Scientist: What surface of the target does the binder cover?

Colleague: A mostly helical patch, with some loop residues, on a rhodanese domain-containing protein from an Acidobacteriota bacterium. The binder is a nanobody. All structures and shifts in binding here are computed, and none is measured.

Scientist: The target sequence is: MPEIRQLSASEAAALIESDPTIERVDVRTEQEREIAAIAGFRLLDRKYHDQLRLLDRDTPIVFQCHHGIRSQHAAEYFRQQGFTTLYNLHGGIDAWSLVVDPSVPRY

The starting nanobody is: EVQLQESGGGLVQAGGSLRLSCAASGRGVSLYFFGWFRQAPGKEREFVAEISYDGGSTYYADSVKGRFTISRDNAKNTVYLQMNSLKPEDTAVYYCAARLFFFKEWEYWGQGTQVTVSS

In silico complex, binder last:
């Protein structure tokens, strides 16, 4: 099975800057998103899930949650659906707030 | 794409115990939350218990808390409901259900198994 690549917050920021078309998936709740969000990440609701399932299997996707655990499991799910280019934000939005953008609240 | 089959229902005296099983099959079933629901005759289906994909979190309806325990064995793709201190009001058809953790809706359902608690 293809590897899910672990990205530090700095690595994720660099990857997104170099390829702004990369799919950026927020695997949290609506409530968590109200508290804090990374710009350009979209909440994984049923509609977005269905749209993602229609993409080419080599489409690069970065998954993000609070600490990187839920997003790892989401990446594993999409790998089972045949996706081959999958990234997990290690440490989640919490690491992003500490390292990349301190204006993003921690919670 | 996920199939669920309950077993272990039957007739039991009040105060007794029963263990239900739910065999899960399909692509990626280890990444699903599983739950138990029940439906008594003439009543709406109600939530009983749920367990996270890794078994680390469980949640119970107030009416069963302390008496029922949900567990899972991912090696066997099986979910269990241990029901202790059973009451006649626990009489229902029990359904196993599955959902992905990032959705609130329960997408897949089993056929149900009857539990009857006699006084």
């Amino acid at each position: 099975m293809p590897e899910i690549r672990q990205l530090s917050a700095s690595e994720a920021a660099a990857l997104i800057e170099s390829d702004p078309t990369i799919e950026r998936v927020d695997v949290r709740t609506e409530q968590e998103r109200e508290i804090a969000a990374i710009a350009g990440f979209r909440l994984l609701d049923r509609k977005y899930h269905d749209q993602l399932r229609l993409l080419d299997r080599d489409t690069p996707i970065v998954f993000q949650c609070h600490h990187g655990i839920r997003s790892q499991h989401a990446a594993e799910y999409f790998r089972q659906q045949g996706f081959t280019t999958l990234y997990n934000l290690h440490g989640g939005i919490d690491a992003w707030s500490l390292v990349v953008d301190p204006s993003v609240p921690r919670y | 794409e996920v199939q669920l089959q309950e077993s272990g229902g039957g007739l039991v005296q009040a105060g007794g115990s029963l263990r239900l099983s739910c065999a899960a099959s399909g692509r990626g079933v280890s990444l699903y939350f599983f739950g138990w629901f029940r439906q008594a005759p003439g009543k709406e289906r109600e939530f009983v218990a749920e367990i996270s994909y890794d078994g680390g979190s469980t949640y119970y309806a107030d009416s069963v808390k302390g008496r029922f325990t949900i567990s899972r064995d991912n090696a066997k793709n099986t979910v269990y409901l241990q029901m202790n201190s059973l009451k006649p009001e626990d009489t229902a058809v029990y359904y196993c259900a599955a959902r992905l953790f990032f959705f609130k809706e329960w997408e897949y359902w089993g056929q149900g198994t009857q539990v009857t608690v006699s006084s």

Numbering simply runs along each chain, with no antibody scheme. Where do the two meet?

Colleague: The binder's CDR3 lays L100, F101, F102 and F103 across the target from R46 and H49 to H73, A74 and Y77, while its E107 forms a salt bridge with target R46. Binder L31 in CDR1 rests against Y77 and its neighbors, and binder Y53 in CDR2 hydrogen-bonds to H73. Each variant is compared with the baseline, the best design so far.

Scientist: Evaluate the effect on affinity of changing the binder's E to D at position 105.

Colleague: No discernible effect is predicted, so the baseline stays. This CDR3 glutamate has no steady target contact, and the shorter aspartate only grazes target R46. The backbone of binder G28 gains a hydrogen bond to target Q80, without evident benefit.

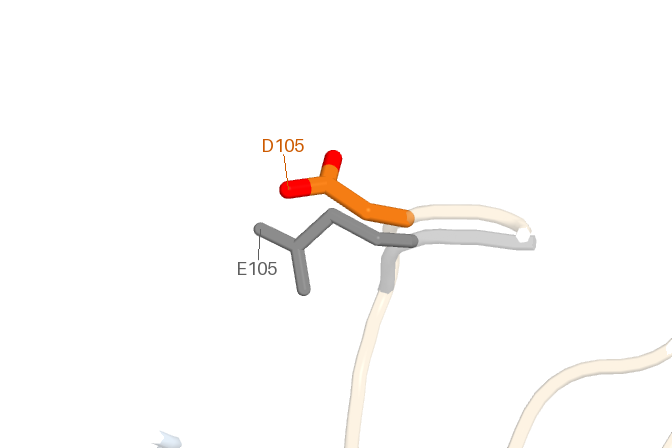
E to D at position 105, with no target residue near enough to draw; close-ups show the old side chain gray, the new one orange and target residues blue. Each close-up shows one of several predicted models, with close polar atoms joined by dashes; the description keeps to bonds found in a majority of the models.

Scientist: Might the variant with F to S at position 101 bind more poorly?

Colleague: Yes, much poorer binding is expected, and we keep F. Its ring lies against target V27, R70, H73 and A74, whereas the serine variant cannot be placed reliably. A small polar group probably leaves that surface uncovered.

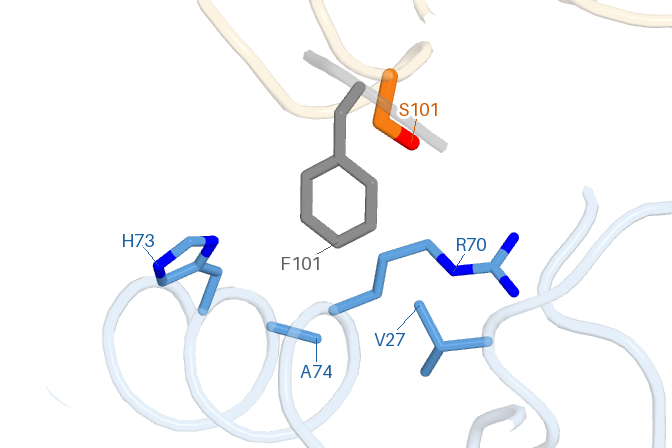
F to S at position 101, with target V27, R70, H73 and A74.

Scientist: Hypothetically, would F to I at position 102 make binding worse or better?

Colleague: Worse, by prediction, so F stays. It nestles among target L44, H49, A74 and Y77, and with isoleucine the binding arrangement is uncertain. Being hydrophobic seems insufficient; the reach and flat face of a ring may matter.

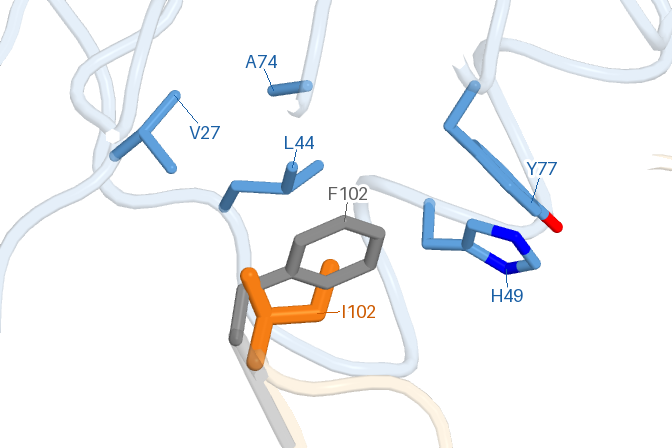
F to I at position 102, with target V27, L44, H49, A74 and Y77.

Scientist: Evaluate L to F at position 31.

Colleague: Predicted affinity increases, and this becomes the baseline. Both side chains touch target E76, Y77 and Q80, but the broader ring may cover them better. The gain comes even though binder F101 loses target R70 and binder F102 loses A74.

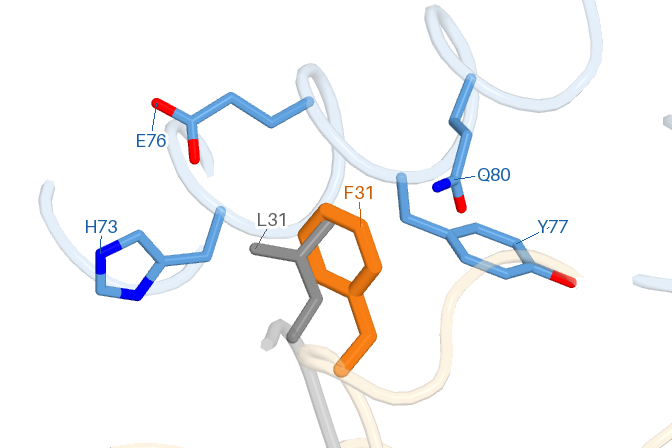
L to F at position 31, with target H73, E76, Y77 and Q80.

Scientist: Might F to Y at position 101 weaken binding?

Colleague: Yes, it should bind far more weakly, so it is dropped. Phenylalanine contacts target H73 and A74. Tyrosine still touches H73 and hydrogen-bonds to it and to the A74 backbone. However, binder Y53 loses its own bond to H73, and binder F102 leaves target H49. Accommodating the hydroxyl seems to disturb the neighbors.

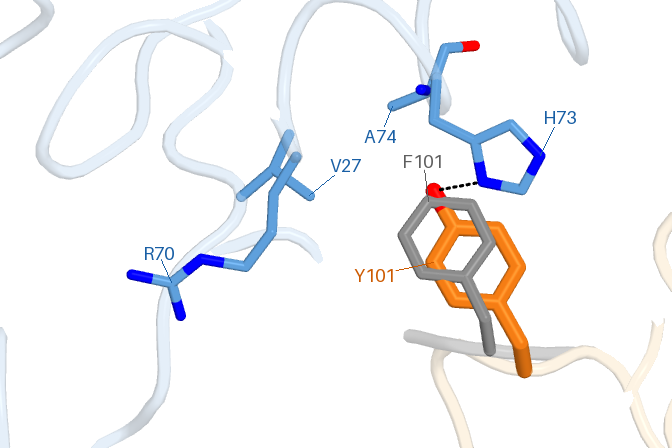
F to Y at position 101, with target V27, R70, H73 and A74.

Scientist: Would V to L at position 29, together with F to N at position 33, make binding worse or better?

Colleague: Better, in the model, and both are carried forward. Neither CDR1 position holds a steady target contact before or after, though binder F101 regains target R70. An indirect effect on loop shape is possible, but the contacts don't settle the cause, and neither change can be credited alone.

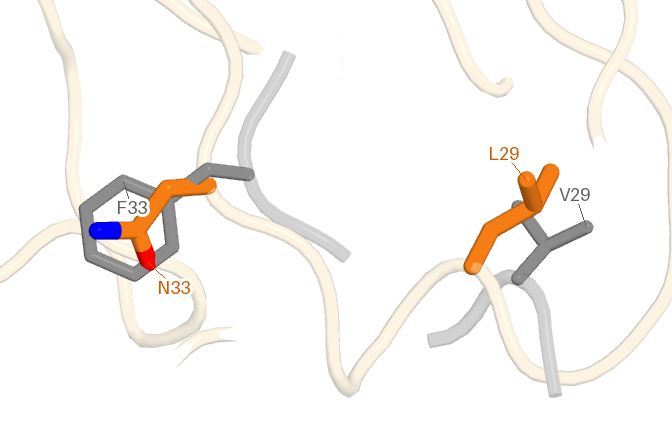
V to L at position 29 and F to N at position 33, with no target residue near enough to draw.

Scientist: On that baseline, evaluate F to Y at position 101.

Colleague: Predicted affinity falls sharply, and F remains. Phenylalanine here reaches target V27, R70, H73 and A74, while tyrosine keeps only H73. Binder F103 picks up target L44, but F102 again loses H49, suggesting that the loop sits differently.

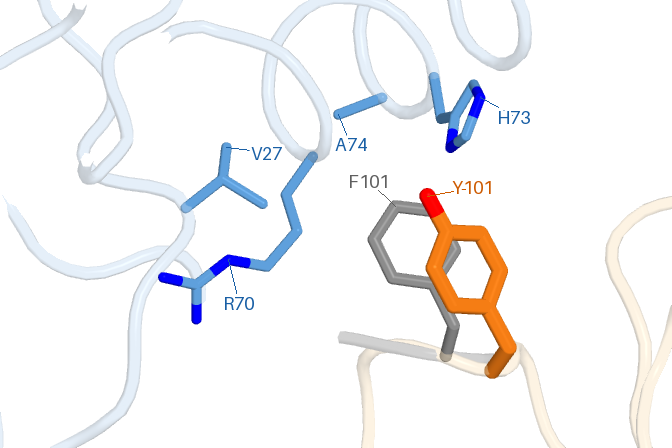
F to Y at position 101, shown with target V27, R70, H73 and A74.

Scientist: Might L to V at position 100, with F to Q at position 103, bind more poorly?

Colleague: Yes, far poorer binding is expected, and neither is kept. Binder L100 touches target Y77, and F103 lies along D45, R46 and H49. The variant yields no dependable complex. Shortening one side chain and making the other polar could both weaken packing, but their shares are unknown.

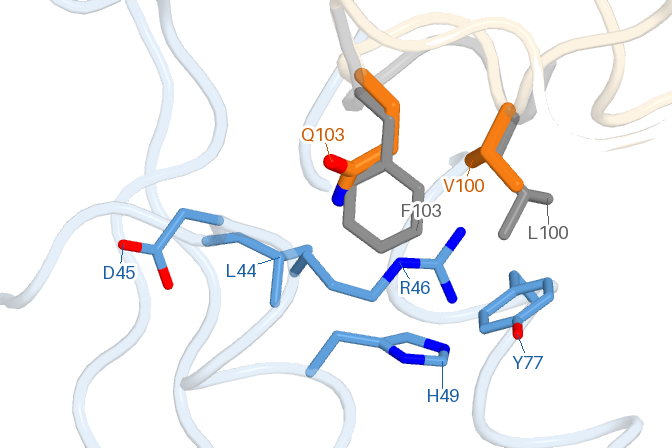
L to V at position 100 and F to Q at position 103, laid onto the earlier design's pose, with target L44, D45, R46, H49 and Y77.

Scientist: Hypothetically, is F back to L at position 31 worse or better?

Colleague: Predicted to be worse, so F is retained. The ring contacts target E76 and Y77; leucine contacts H73 and Y77 instead, and binder F102 loses target H49. This agrees with the earlier comparison and suggests that a ring suits this spot.

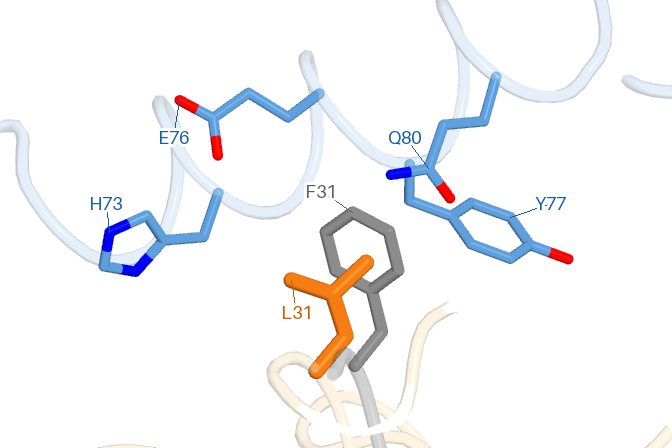
F to L at position 31, with target H73, E76, Y77 and Q80.

Scientist: Evaluate Y to Q at position 53 combined with F to Y at position 103.

Colleague: Computed affinity decreases, and the baseline holds. Glutamine preserves the hydrogen bond to target H73 but gives up the ring's packing there. Tyrosine at 103 still touches target R46 and H49 and hydrogen-bonds to H49, but loses D45. Either loss of packing could be responsible.

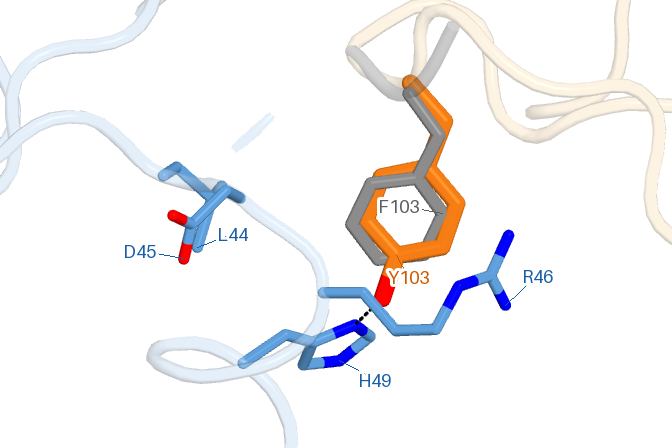
F to Y at position 103, with target L44, D45, R46 and H49.

Scientist: Might F to N at position 31 bind more poorly?

Colleague: Yes, it is expected to be much poorer, so F stays. Asparagine keeps contact with target Y77 but not E76. The order at this position, F above L and N well below F, suggests a preference for a broad nonpolar surface.

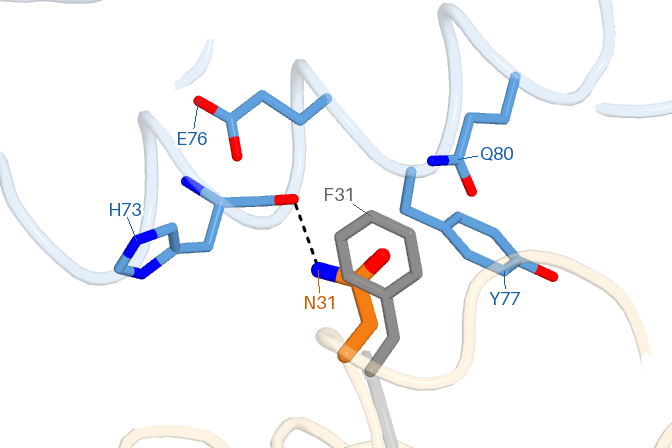
F to N at position 31, with target H73, E76, Y77 and Q80.

Scientist: Would L to F at position 100 be worse for binding, or better?

Colleague: Far worse, the prediction says, and leucine is kept. Both residues touch target Y77, but with the ring present, binder F101 loses target R70. The extra bulk may crowd the loop and displace its neighbor.

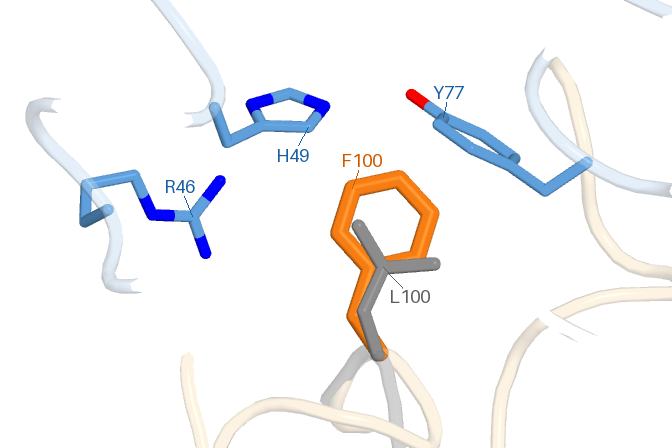
L to F at position 100, with target R46, H49 and Y77.

Scientist: Evaluate F to L at position 103.

Colleague: Modelled affinity increases, giving a new baseline. Leucine keeps the contacts with target D45, R46 and H49, and binder L100 now reaches H49 too. A smaller, more flexible hydrophobic side chain may let the loop settle closer.

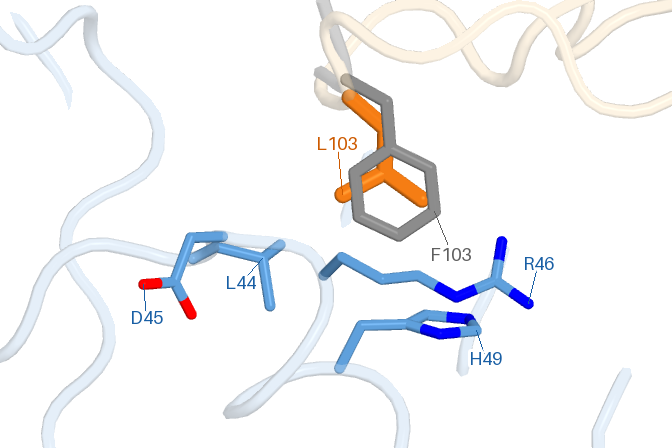
F to L at position 103, with target L44, D45, R46 and H49.

Scientist: Might G to Q at position 28 bind more poorly?

Colleague: No, binding should be similar, and the baseline is unchanged. This CDR1 glycine only brushes target Q80. Glutamine lies against Y77 and hydrogen-bonds to its backbone, Q80 and Q81, while binder E107 gains packing with target R46. Such bonds may merely replace those these groups already make with water.

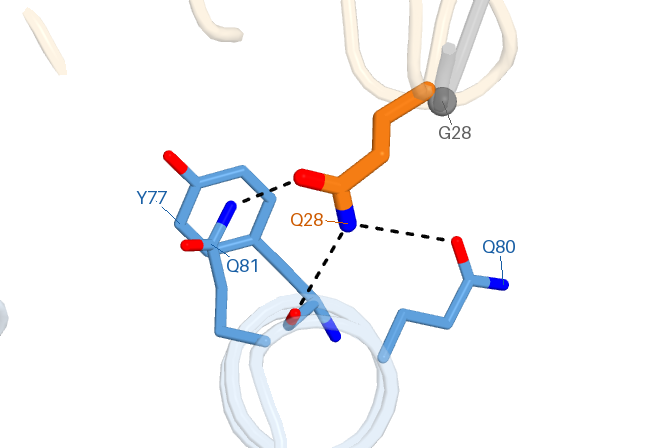
G to Q at position 28, with target Y77, Q80 and Q81.

Scientist: With L103 in place, would F to Y at position 101 be worse or better?

Colleague: Much worse by prediction, so it is set aside. Phenylalanine packs with target R70, H73 and A74. Tyrosine packs only with H73, while hydrogen-bonding to the backbones of R70 and A74. Across these backgrounds, the hydroxyl seems to cost more in fit than any new bonds repay.

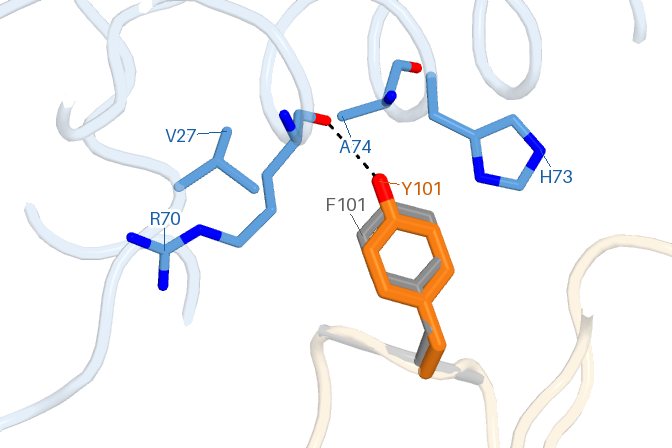
F to Y at position 101, beside target V27, R70, H73 and A74.

Scientist: Evaluate L to I at position 100 together with E to S at position 105.

Colleague: Predicted affinity decreases, and neither is adopted. Isoleucine keeps target Y77 but loses H49, and binder F101 loses R70. Serine hydrogen-bonds to target R46, where glutamate now rests in the baseline. Branching near the backbone or losing a negative charge beside arginine could each hurt; this variant cannot separate them.

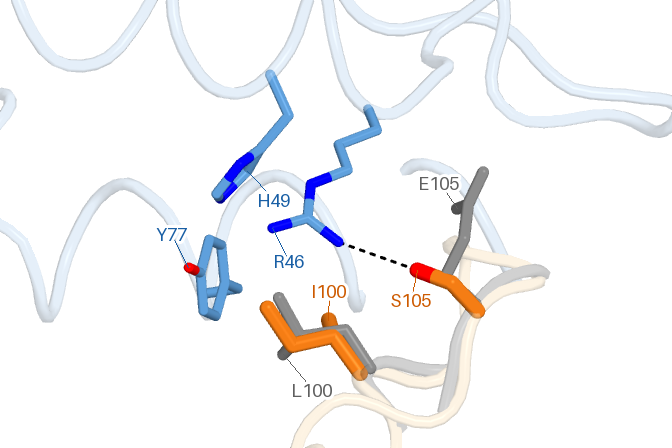
L to I at position 100 and E to S at position 105, with target R46, H49 and Y77.

Scientist: Might F to L at position 101 weaken binding?

Colleague: Yes, a large loss is expected, and F stays. Leucine touches target H73 but misses R70 and A74, although binder F102 picks up A74. Taken with serine and tyrosine, this suggests that the site needs a full ring with no polar tip.

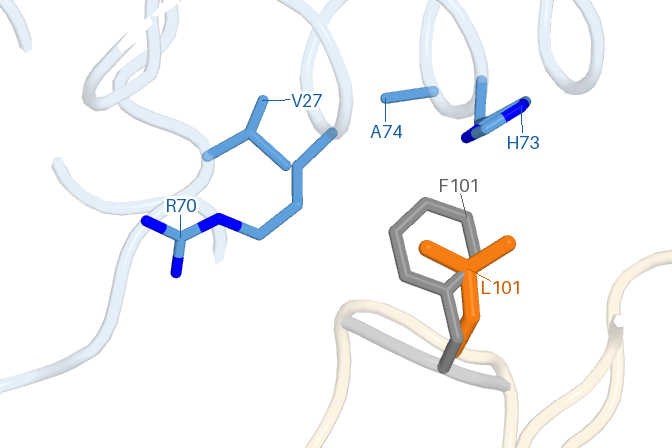
F to L at position 101, with target V27, R70, H73 and A74.

Scientist: Hypothetically, would E to Y at position 107 be worse or better?

Colleague: Far worse in the model, so glutamate remains. It only lightly touches target R46 in this baseline, yet with tyrosine the binder shifts on the target, and the new ring just grazes H73. The charge may help orient the loop, or the ring may intrude; such faint contacts don't explain the size of the loss.

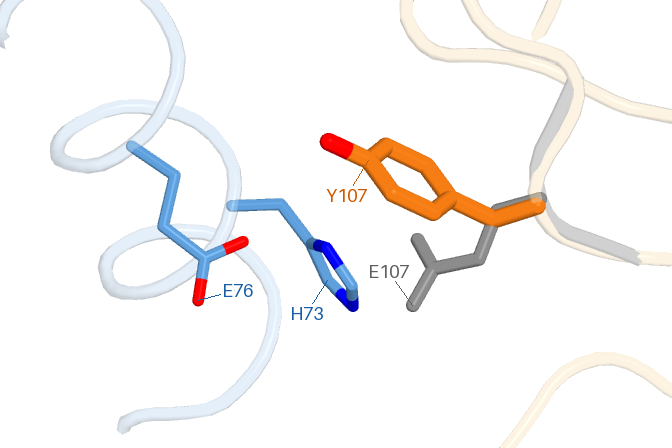
E to Y at position 107, with the old binder laid onto the new pose, and target H73 and E76.

Scientist: Evaluate F to S at position 102.

Colleague: Predicted affinity drops steeply, and the baseline stands. The ring sits among target L44, H49 and Y77, and the serine variant has no trustworthy placement. As with isoleucine, the likely cause is the loss of a ring that spans these residues.

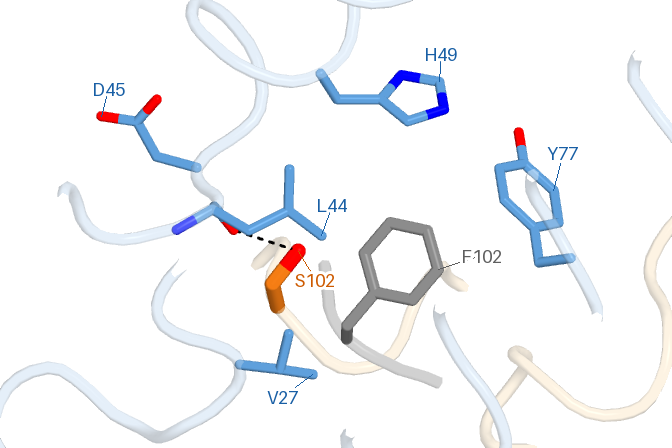
F to S at position 102, with target V27, L44, D45, H49 and Y77.

Scientist: Which design is best overall?

Colleague: The one with V to L at position 29, L to F at 31, F to N at 33 and F to L at 103. It is predicted to bind far better than the start, with a confidently modelled interface.

Its sequence is: EVQLQESGGGLVQAGGSLRLSCAASGRGLSFYNFGWFRQAPGKEREFVAEISYDGGSTYYADSVKGRFTISRDNAKNTVYLQMNSLKPEDTAVYYCAARLFFLKEWEYWGQGTQVTVSS

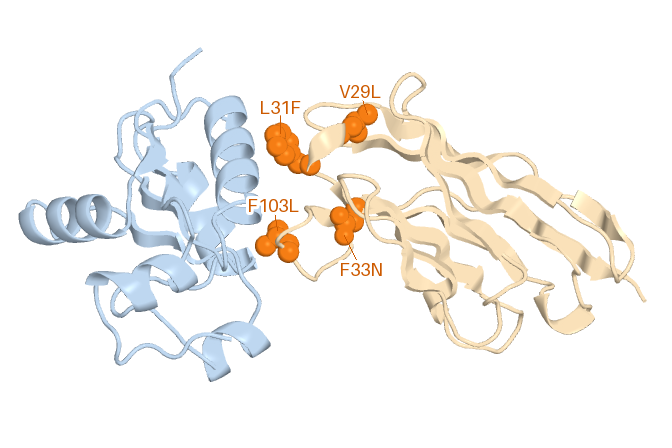
The final complex, with the target pale blue, the binder pale orange and side chains that differ from the start as orange spheres.

Scientist: So what does this target want from a binder?

Colleague: The predictions favor a closely fitted hydrophobic CDR3: F101 against target R70, H73 and A74, and F102 against L44, H49 and Y77. Leucine is preferred to phenylalanine on either side, at 100 by target H49 and Y77, and at 103 by D45, R46 and H49. In CDR1 they favor F31 against target E76 and Y77, with L29 and N33 as a pair.

Around that core, the best design keeps Y53 bonded to target H73, E105 and E107 near target R46, and a salt bridge from K104 to target E30, though Y53 and K104 are never varied alone. The predictions argue against smaller side chains at 31, 101 and 102, tyrosine at 101 or 107, and giving up close packing for hydrogen bonds.